Biochemist: Which surface of GrlR, the negative regulator of type III secretion, does this antibody Fv cover?

The target sequence: MRNGLYSIHIRMLDGVRGRSNGIIILRDGRLLGGDPYFWTVGDYTIGDGHWKGELLTRQHTPYAETPARPVFAGRDVTTGFTGTFADDRSEVFGTSLVGSRSVSFRATLRRLSDIN

The starting Fv: VH: QVQLVQSGAEVKKPGSSVKVSCKASGYTFLLYAIHWVRQAPGQGLEWMGIIAPGYSITYYNQRFKGRVTITADESTSTAYMELSSLRSEDTAVYYCAREEPLSHDFRYWGQGTLVTVSS VL: DIVMTQTPLSLSVTPGQPASISCRSSQSLEDEYEPGTLHWYLQKPGQSPQLLIYKDSNRASGVPDRFSGSGSGTDFTLKISRVEAEDVGVYYCMQDFQELYTFGQGTKLEIK

Predicted starting complex, target first:
């Protein structure tokens, strides 16, 4: 998994339609990113063709209307993930914890640009 | 060389359960998703469910709601599929298959396990 | 749920002649962010399925170049430019769109 700017496209495995789309930066074991309502930070480690990490996600912008996923509104979200990668692409599976609840997800990452 | 070797054929009575094993070799087991697919006699292929890489996330075809449980044992490199409350319609060959990351195709398949449910 | 419909269900072909198998989905498999993925498998008599084509048009390793896949959206085609005796079996399309994995009902190919 190379340092870079990535798009991320997240689909929750909770039966709710739609996905979350965002931007992340990977640099030397640090993950930074966000979407229109949430920011995320975390750490990751890399093995042979695989990687794993942990994230903290928080809301930065209040919803103007009823949110697509109200369970995340105004709450700390902690996430563990594992994934595989080849070239400029990755697929990850993970679980997000919100209070006493959990939601599993699947996501695809695509490298958009170098950094520096 | 990648191999998926399944347990042998089984004969079951209606209402019982069956647990089919799929032993993997030739690769790092829990870095790849394992799927279960069945094929009734003279019929097509039917996807049953997945156990994802990283080992604790499963997702099932809702047709089987509550009757299918997929597990894995990293220490033995073995995936399992358990189907409960068996009916005669569950008579089929059950396959395990490994999903290739990113492309999602099933490149490697087990040899299949015939499960016969007879009253 | 996505339904995959194959046509024809049975095909009898003279050796050396072309064959074409169609697979149609009940909804588009295209996504701006996740590429639509349709795969083709051959199940020879008494064997497990084997991969022929992945991600619409890519041949799996060891698959002869007489096999080709094409299509997008809802309509996909597997073509065999010159059918040979070892091509006998049942051909299945499979889609993996949106965490759903669905097979077509199969197309049996026979030599006449």
């Amino acid at each position: 998994m190379r340092n870079g700017l990535y798009s991320i496209h997240i689909r929750m495995l909770d039966g709710v339609r739609g996905r979350s789309n965002g931007i992340i930066i990977l640099r030397d074991g640090r993950l930074l990113g966000g979407d229109p309502y949430f920011w995320t930070v975390g750490d990751y480690t890399i093995g042979d063709g695989h990687w794993k990490g942990e994230l903290l996600t928080r809301q930065h912008t209040p919803y103007a209307e009823t949110p697509a996923r109200p369970v995340f509104a105004g709450r700390d979200v902690t996430t563990g993930f594992t994934g595989t990668f080849a070239d400029d692409r990755s697929e990850v599976f993970g679980t997000s914890l919100v209070g006493s609840r959990s939601v599993s997800f699947r996501a695809t990452l695509r490298r958009l640009s170098d950094i520096n | 060389q990648v191999q998926l070797v399944q347990s042998g054929a089984e004969v079951k009575k209606p209402g019982s359960s069956v647990k089919v094993s799929c032993k993997a070799s030739g690769y790092t087991f829990l870095l790849y998703a394992i799927h279960w697919v069945r094929q009734a006699p003279g019929q097509g292929l039917e996807w049953m469910g997945i156990i994802a890489p990283g080992y604790s996330i499963t997702y099932y075809n809702q047709r089987f709601k509550g009757r299918v449980t997929i597990t894995a044992d990293e220490s033995t490199s073995t995936a399992y599929m358990e189907l409960s409350s068996l009916r005669s319609e569950d008579t089929a060959v059950y396959y395990c298959a490994r999903e290739e990351p990113l492309s999602h195709d099933f490149r490697y398949w087990g040899q299949g396990t015939l499960v016969t449910v007879s009253s | 749920d996505i339904v995959m419909t194959q046509t024809p269900l049975s095909l009898s072909v003279t050796p050396g002649q072309p064959a074409s198998i169609s697979c149609r989905s009940s909804q588009s498999l295209e996504d701006e962010y996740e590429p639509g993925t349709l795969h083709w498998y051959l199940q020879k008599p008494g064997q497990s399925p084997q991969l022929l084509i992945y991600k619409d048009s890519n041949r799996a390793s060891g698959v002869p170049d007489r096999f080709s896949g094409s299509g997008s959206g809802t309509d996909f085609t597997l073509k065999i430019s010159r059918v040979e005796a070892e091509d006998v079996g049942v051909y299945y399309c499979m889609q993996d769109f949106q965490e759903l994995y669905t097979f077509g009902q199969g197309t049996k190919l026979e030599i006449k």

Structural biologist: It covers a face of beta strands and an adjoining loop, mixing charged and hydrophobic side chains. All structures and binding effects here come from a prediction model, not from laboratory measurement. Numbering is sequential along each chain and follows no antibody scheme.

Biochemist: Does D to N at light position 31, in CDR-L1, make the binder less effective?

Structural biologist: Yes, it is predicted to be less effective. Light D31 forms salt bridges with target R11 and R19. Asparagine keeps the size but drops the charge, a likely cause, though this candidate has no reliable pose to inspect.

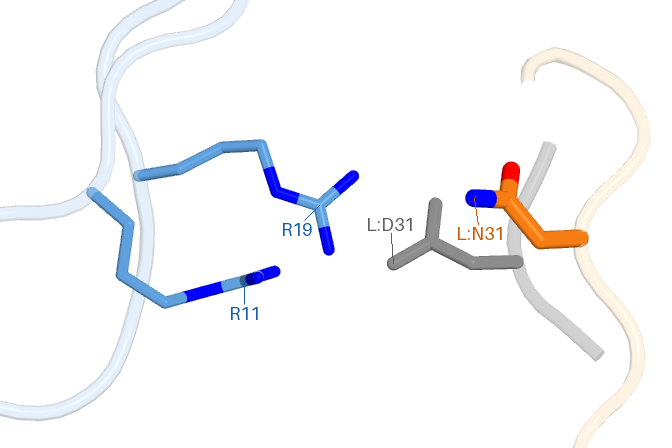
D to N at light 31, overlaid on the lead's pose, with the old side chain gray, the new one orange and target R11 and R19 blue. In every panel, a dashed line is a polar contact in that particular model; some don't hold up in repeat predictions, and the text doesn't count them.

Biochemist: Is E to D at heavy position 99, with Q to W at light position 98, worth it?

Structural biologist: Probably not; binding is predicted to fall sharply. Heavy E99 in CDR-H3 pairs with target R106, while light Q98 in CDR-L3 grazes target R11. Aspartate may fall short, or tryptophan may crowd the site; the uncertain structure cannot say which.

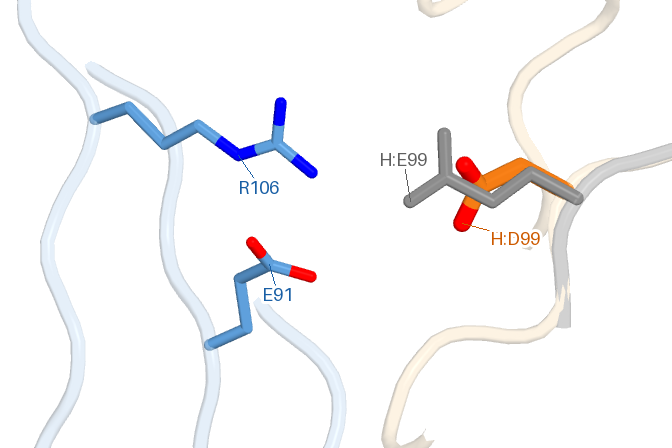
E to D at heavy 99, overlaid beside target E91 and R106.

Biochemist: Does I to Q at heavy position 57, with D to E at light position 31, give stronger binding than the current lead?

Structural biologist: No, predicted binding weakens. Heavy I57 in CDR-H2 rests on target F93 and G94. Glutamine makes that spot polar, while glutamate lengthens the acid facing the target arginines. Either could hurt, and the new contacts are unresolved.

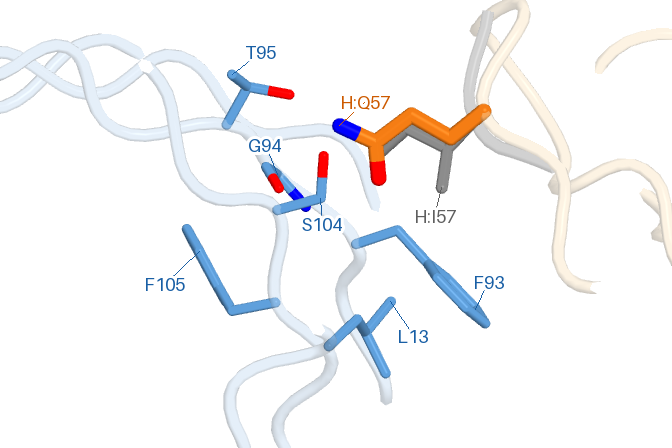
I to Q at heavy 57, overlaid beside target F93, G94 and S104.

Biochemist: P to W at heavy position 53, in CDR-H2: good idea or bad?

Structural biologist: Bad idea; modelled binding drops. The proline lies against target F93. Tryptophan gets no dependable placement, so I can only infer that its bulk, or the loss of proline's rigidity, spoils the fit.

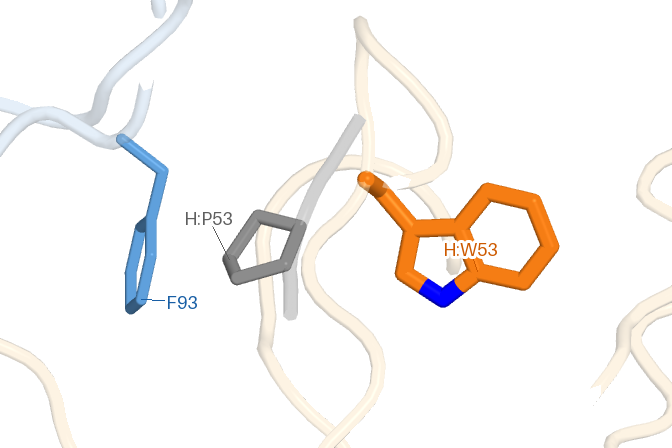
P to W at heavy 53, with target F93.

Biochemist: Do Y to E at light position 33 and E to Q at light position 99 make the binder less effective?

Structural biologist: Yes, far less effective in the prediction. Light Y33 in CDR-L1 contacts target H9 and has a backbone hydrogen bond with R110; light E99 in CDR-L3 touches target L13. Losing the aromatic ring may matter, but the candidate has no settled pose and neither mutation is isolated.

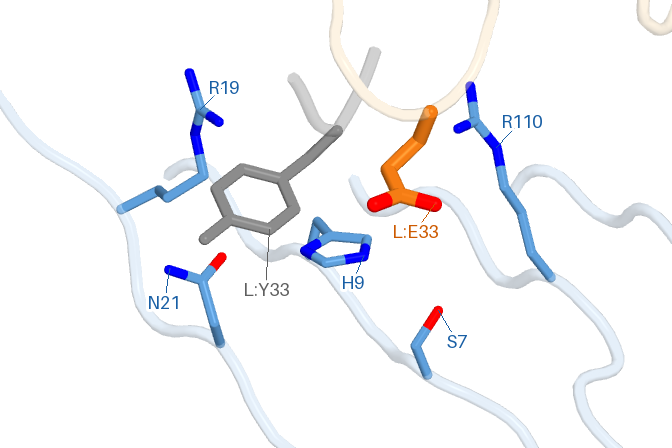
Y to E at light 33, overlaid beside target H9, N21 and R110.

Biochemist: I'm thinking about Y to R at heavy position 55, in CDR-H2. Worth it?

Structural biologist: Probably, yes. A large gain is predicted. The tyrosine has no steady partner, whereas arginine lies along target G80, F81 and T82 and hydrogen-bonds to the G80 backbone. Its reach and donor groups seem to suit this strand. Heavy I57 also gains target S104, and light E99 gains target R106. This becomes the current lead.

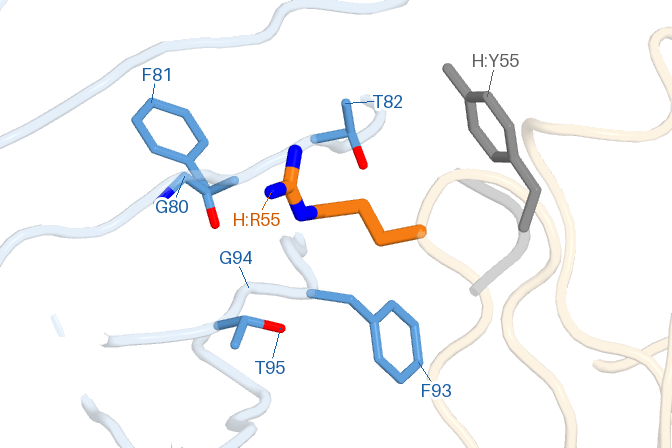
Y to R at heavy 55, with target G80, F81 and T82.

Biochemist: Does L to Q at heavy position 102, in CDR-H3, bring stronger binding?

Structural biologist: No, computed binding weakens greatly. The leucine nestles against target R89, S90 and E91, with a backbone hydrogen bond to E91. Glutamine's position is unclear, but even charged residues have nonpolar stems, which leucine may cover better.

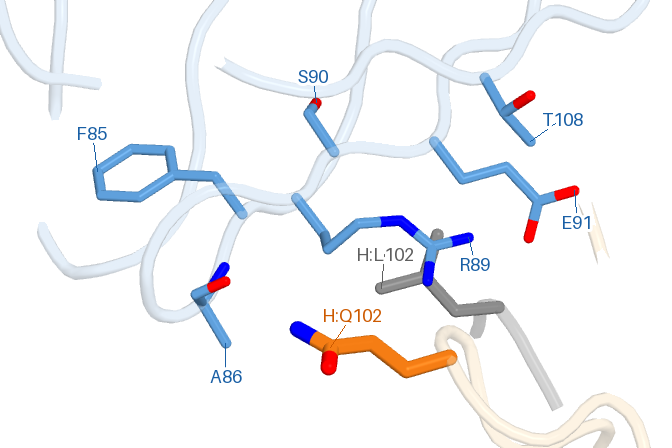
L to Q at heavy 102, overlaid beside target R89, S90 and E91.

Biochemist: I to N at heavy position 57: good or bad for binding?

Structural biologist: Bad; predicted binding drops steeply. The isoleucine covers target F93, G94 and S104, and asparagine yields no trustworthy arrangement. Together with the earlier glutamine candidate, this suggests a need for hydrophobic packing.

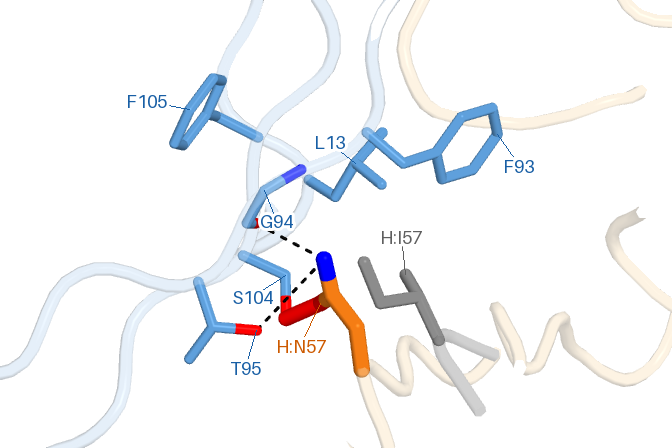
I to N at heavy 57, with target F93, G94 and S104.

Biochemist: Does G to A at heavy position 54, in CDR-H2, make the binder less effective?

Structural biologist: No, more effective, by prediction. Glycine makes no lasting contact, while alanine meets target T82, which heavy R55 stops touching. The methyl group may fill a small gap or steady the loop. The current lead now carries heavy A54 and R55.

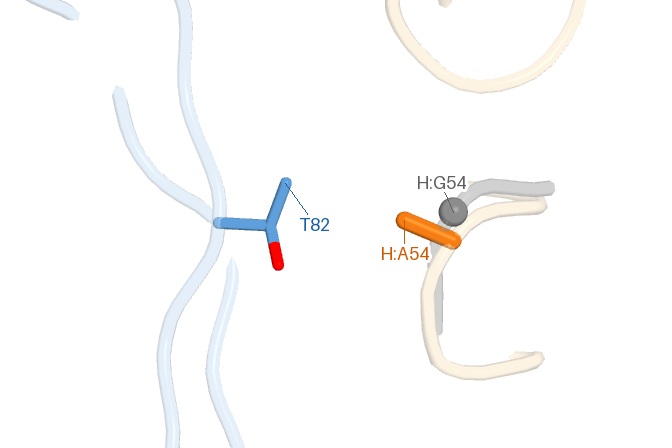
G to A at heavy 54, with target T82.

Biochemist: Is L to N at heavy position 31, in CDR-H1, worthwhile?

Structural biologist: Probably not; a large loss is predicted. The leucine leans on target H50. A polar amide may not replace that packing, although the modelled complex is too uncertain to show it.

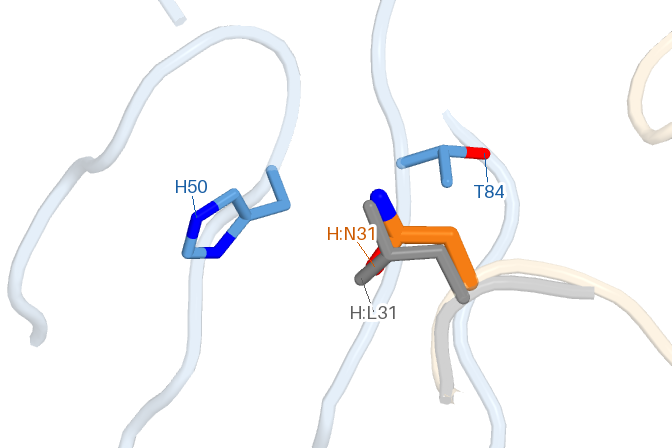
L to N at heavy 31, overlaid beside target H50 and T84.

Biochemist: Do H to N at heavy position 104 and E to D at light position 34 strengthen binding?

Structural biologist: No, it is expected to weaken. Heavy H104 in CDR-H3 packs against and hydrogen-bonds to target E91 and R106; asparagine keeps only the E91 bond. Light E34 in CDR-L1 forms a salt bridge with target R89 and a hydrogen bond with T108; aspartate pairs with target R11 instead. Either smaller side chain could be responsible.

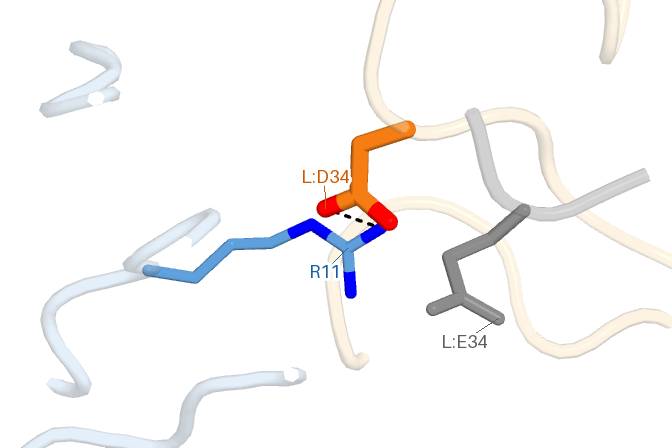
E to D at light 34, with target R11 and the old binder overlaid on the new pose.

Biochemist: I to V at heavy position 50, in CDR-H2: good idea or bad?

Structural biologist: Bad idea; computed binding falls a long way. The isoleucine contacts target F93, but the candidate docks differently, with valine against target L97 and S100. The missing carbon may help seat the binder on F93.

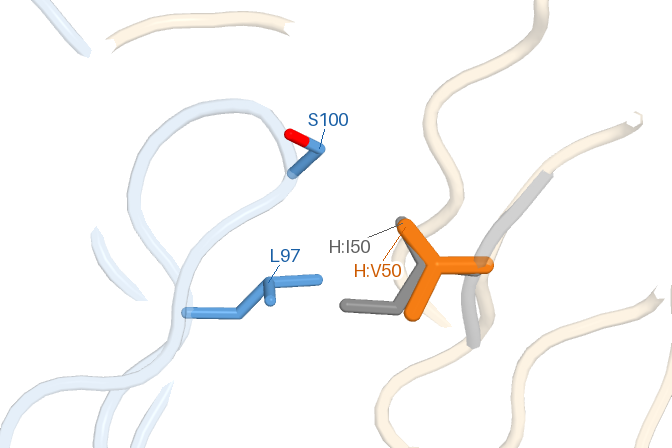
I to V at heavy 50, with target L97 and S100 and the old binder overlaid on the new pose.

Biochemist: Do R to S at heavy position 55 and Y to F at heavy position 59, both in CDR-H2, leave the binder less effective?

Structural biologist: Yes, much less effective in the model. Serine loses the hydrogen bond to target G80 and only brushes T82 and F93. Phenylalanine keeps the tyrosine's contact with target L13. Heavy L31 gains target T84, but heavy A54 and I57 lose target T82 and S104 respectively, and heavy H104 loses its hydrogen bond to target R106. I suspect the serine, though the pair leaves that unproven.

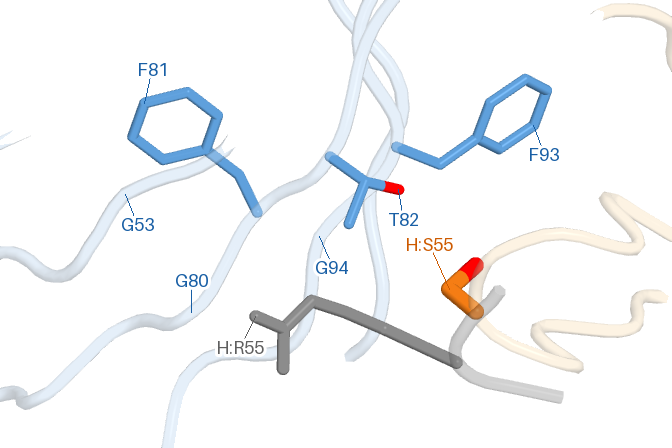
R to S at heavy 55, with target G80, T82 and F93.

Biochemist: What about E to Q at heavy position 99? Worth it?

Structural biologist: Probably not; binding is predicted to fall sharply. Glutamine would relieve repulsion from nearby target E91 but forfeit the salt bridge to R106. No clear pose emerges. Given the aspartate candidate too, both charge and reach may matter.

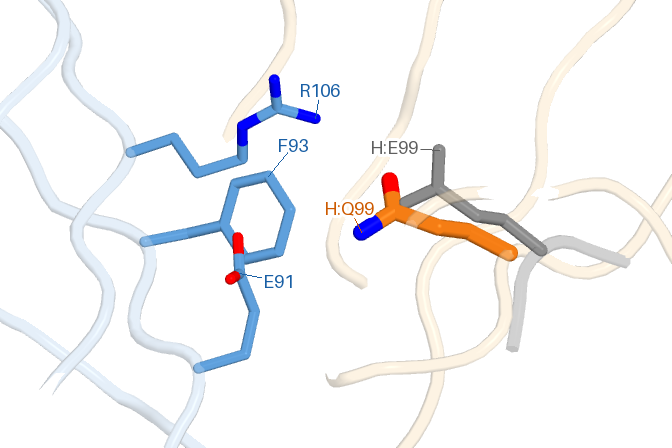
E to Q at heavy 99, with target E91, F93 and R106.

Biochemist: Does L to N at heavy position 31, with D to S at light position 96, bind more strongly than the current lead?

Structural biologist: Yes, stronger binding is predicted. Heavy N31 touches target T84 in place of H50. In CDR-L3, light D96 has no stable contact, whereas serine makes a backbone hydrogen bond with target R11. Heavy R55 regains target T82, and heavy Y59 gains target D14 and a hydrogen bond to the G15 backbone. Heavy L102 loses packing against target S90 and E91, and light E34 its hydrogen bond to target T108.

Since heavy N31 alone fares far worse, light S96 makes the difference in this pairing, though its effect on its own is unknown. Both join the current lead.

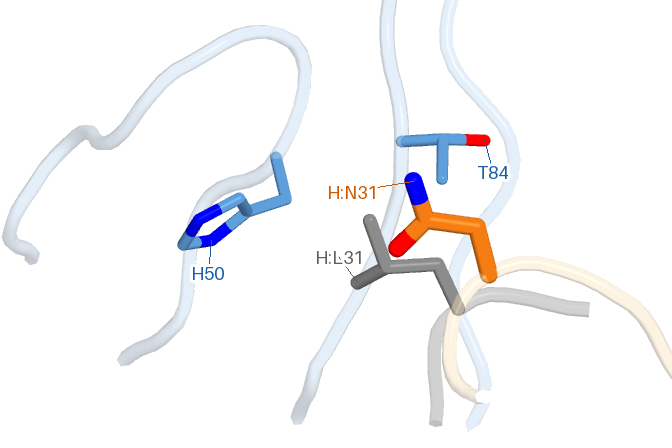
L to N at heavy 31, with target H50 and T84.

Biochemist: Q to E at light position 98: good idea or bad?

Structural biologist: Neither, really; predicted binding holds about steady. Glutamine touches target R11 and hydrogen-bonds to R19, while glutamate forms a salt bridge with target R17. It looks like an even trade, and the current lead stays.

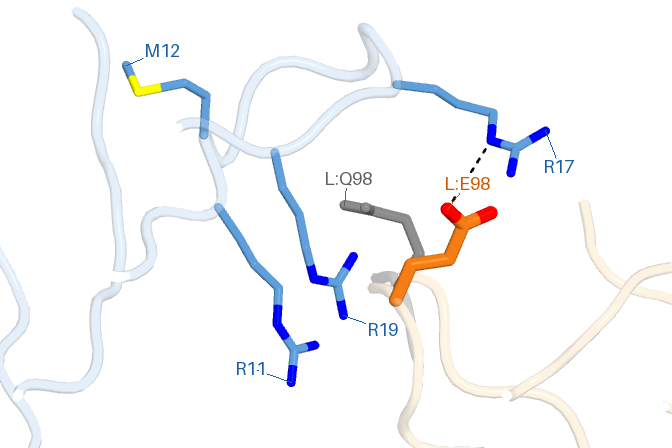
Q to E at light 98, with target R11, R17 and R19.

Biochemist: Which design comes out best overall?

Structural biologist: The one carrying heavy N31, A54 and R55 with light S96. It is predicted to bind far better than the start, with a confidently modelled interface.

Its sequence: VH: QVQLVQSGAEVKKPGSSVKVSCKASGYTFLNYAIHWVRQAPGQGLEWMGIIAPARSITYYNQRFKGRVTITADESTSTAYMELSSLRSEDTAVYYCAREEPLSHDFRYWGQGTLVTVSS VL: DIVMTQTPLSLSVTPGQPASISCRSSQSLEDEYEPGTLHWYLQKPGQSPQLLIYKDSNRASGVPDRFSGSGSGTDFTLKISRVEAEDVGVYYCMQSFQELYTFGQGTKLEIK

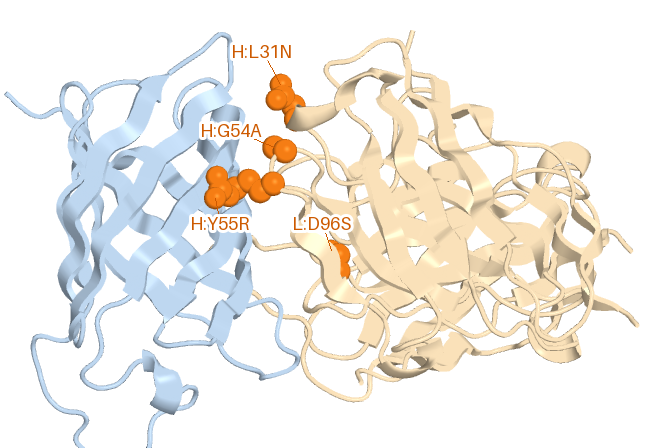
The whole final complex, with the target pale blue, the binder pale orange and the mutated side chains as orange spheres.

Biochemist: So what does this target want from a binder?

Structural biologist: The predictions favor hydrophobic heavy I50 and I57 on target F93, a small alanine at heavy 54 against target T82, and arginine at heavy 55 reaching the target G80 backbone. In CDR-H3 they favor heavy E99 paired with target R106, nonpolar heavy L102 beside target R89 and, less certainly, heavy H104 bridging target E91 and R106. Acidic light D31 suits target R19, while light 98 accepts glutamine or glutamate.

They argue against neutralizing heavy E99 or light D31, putting amides at heavy 57 or 102, trimming heavy I50, or placing tryptophan at heavy 53. Heavy N31 is favored only alongside light S96.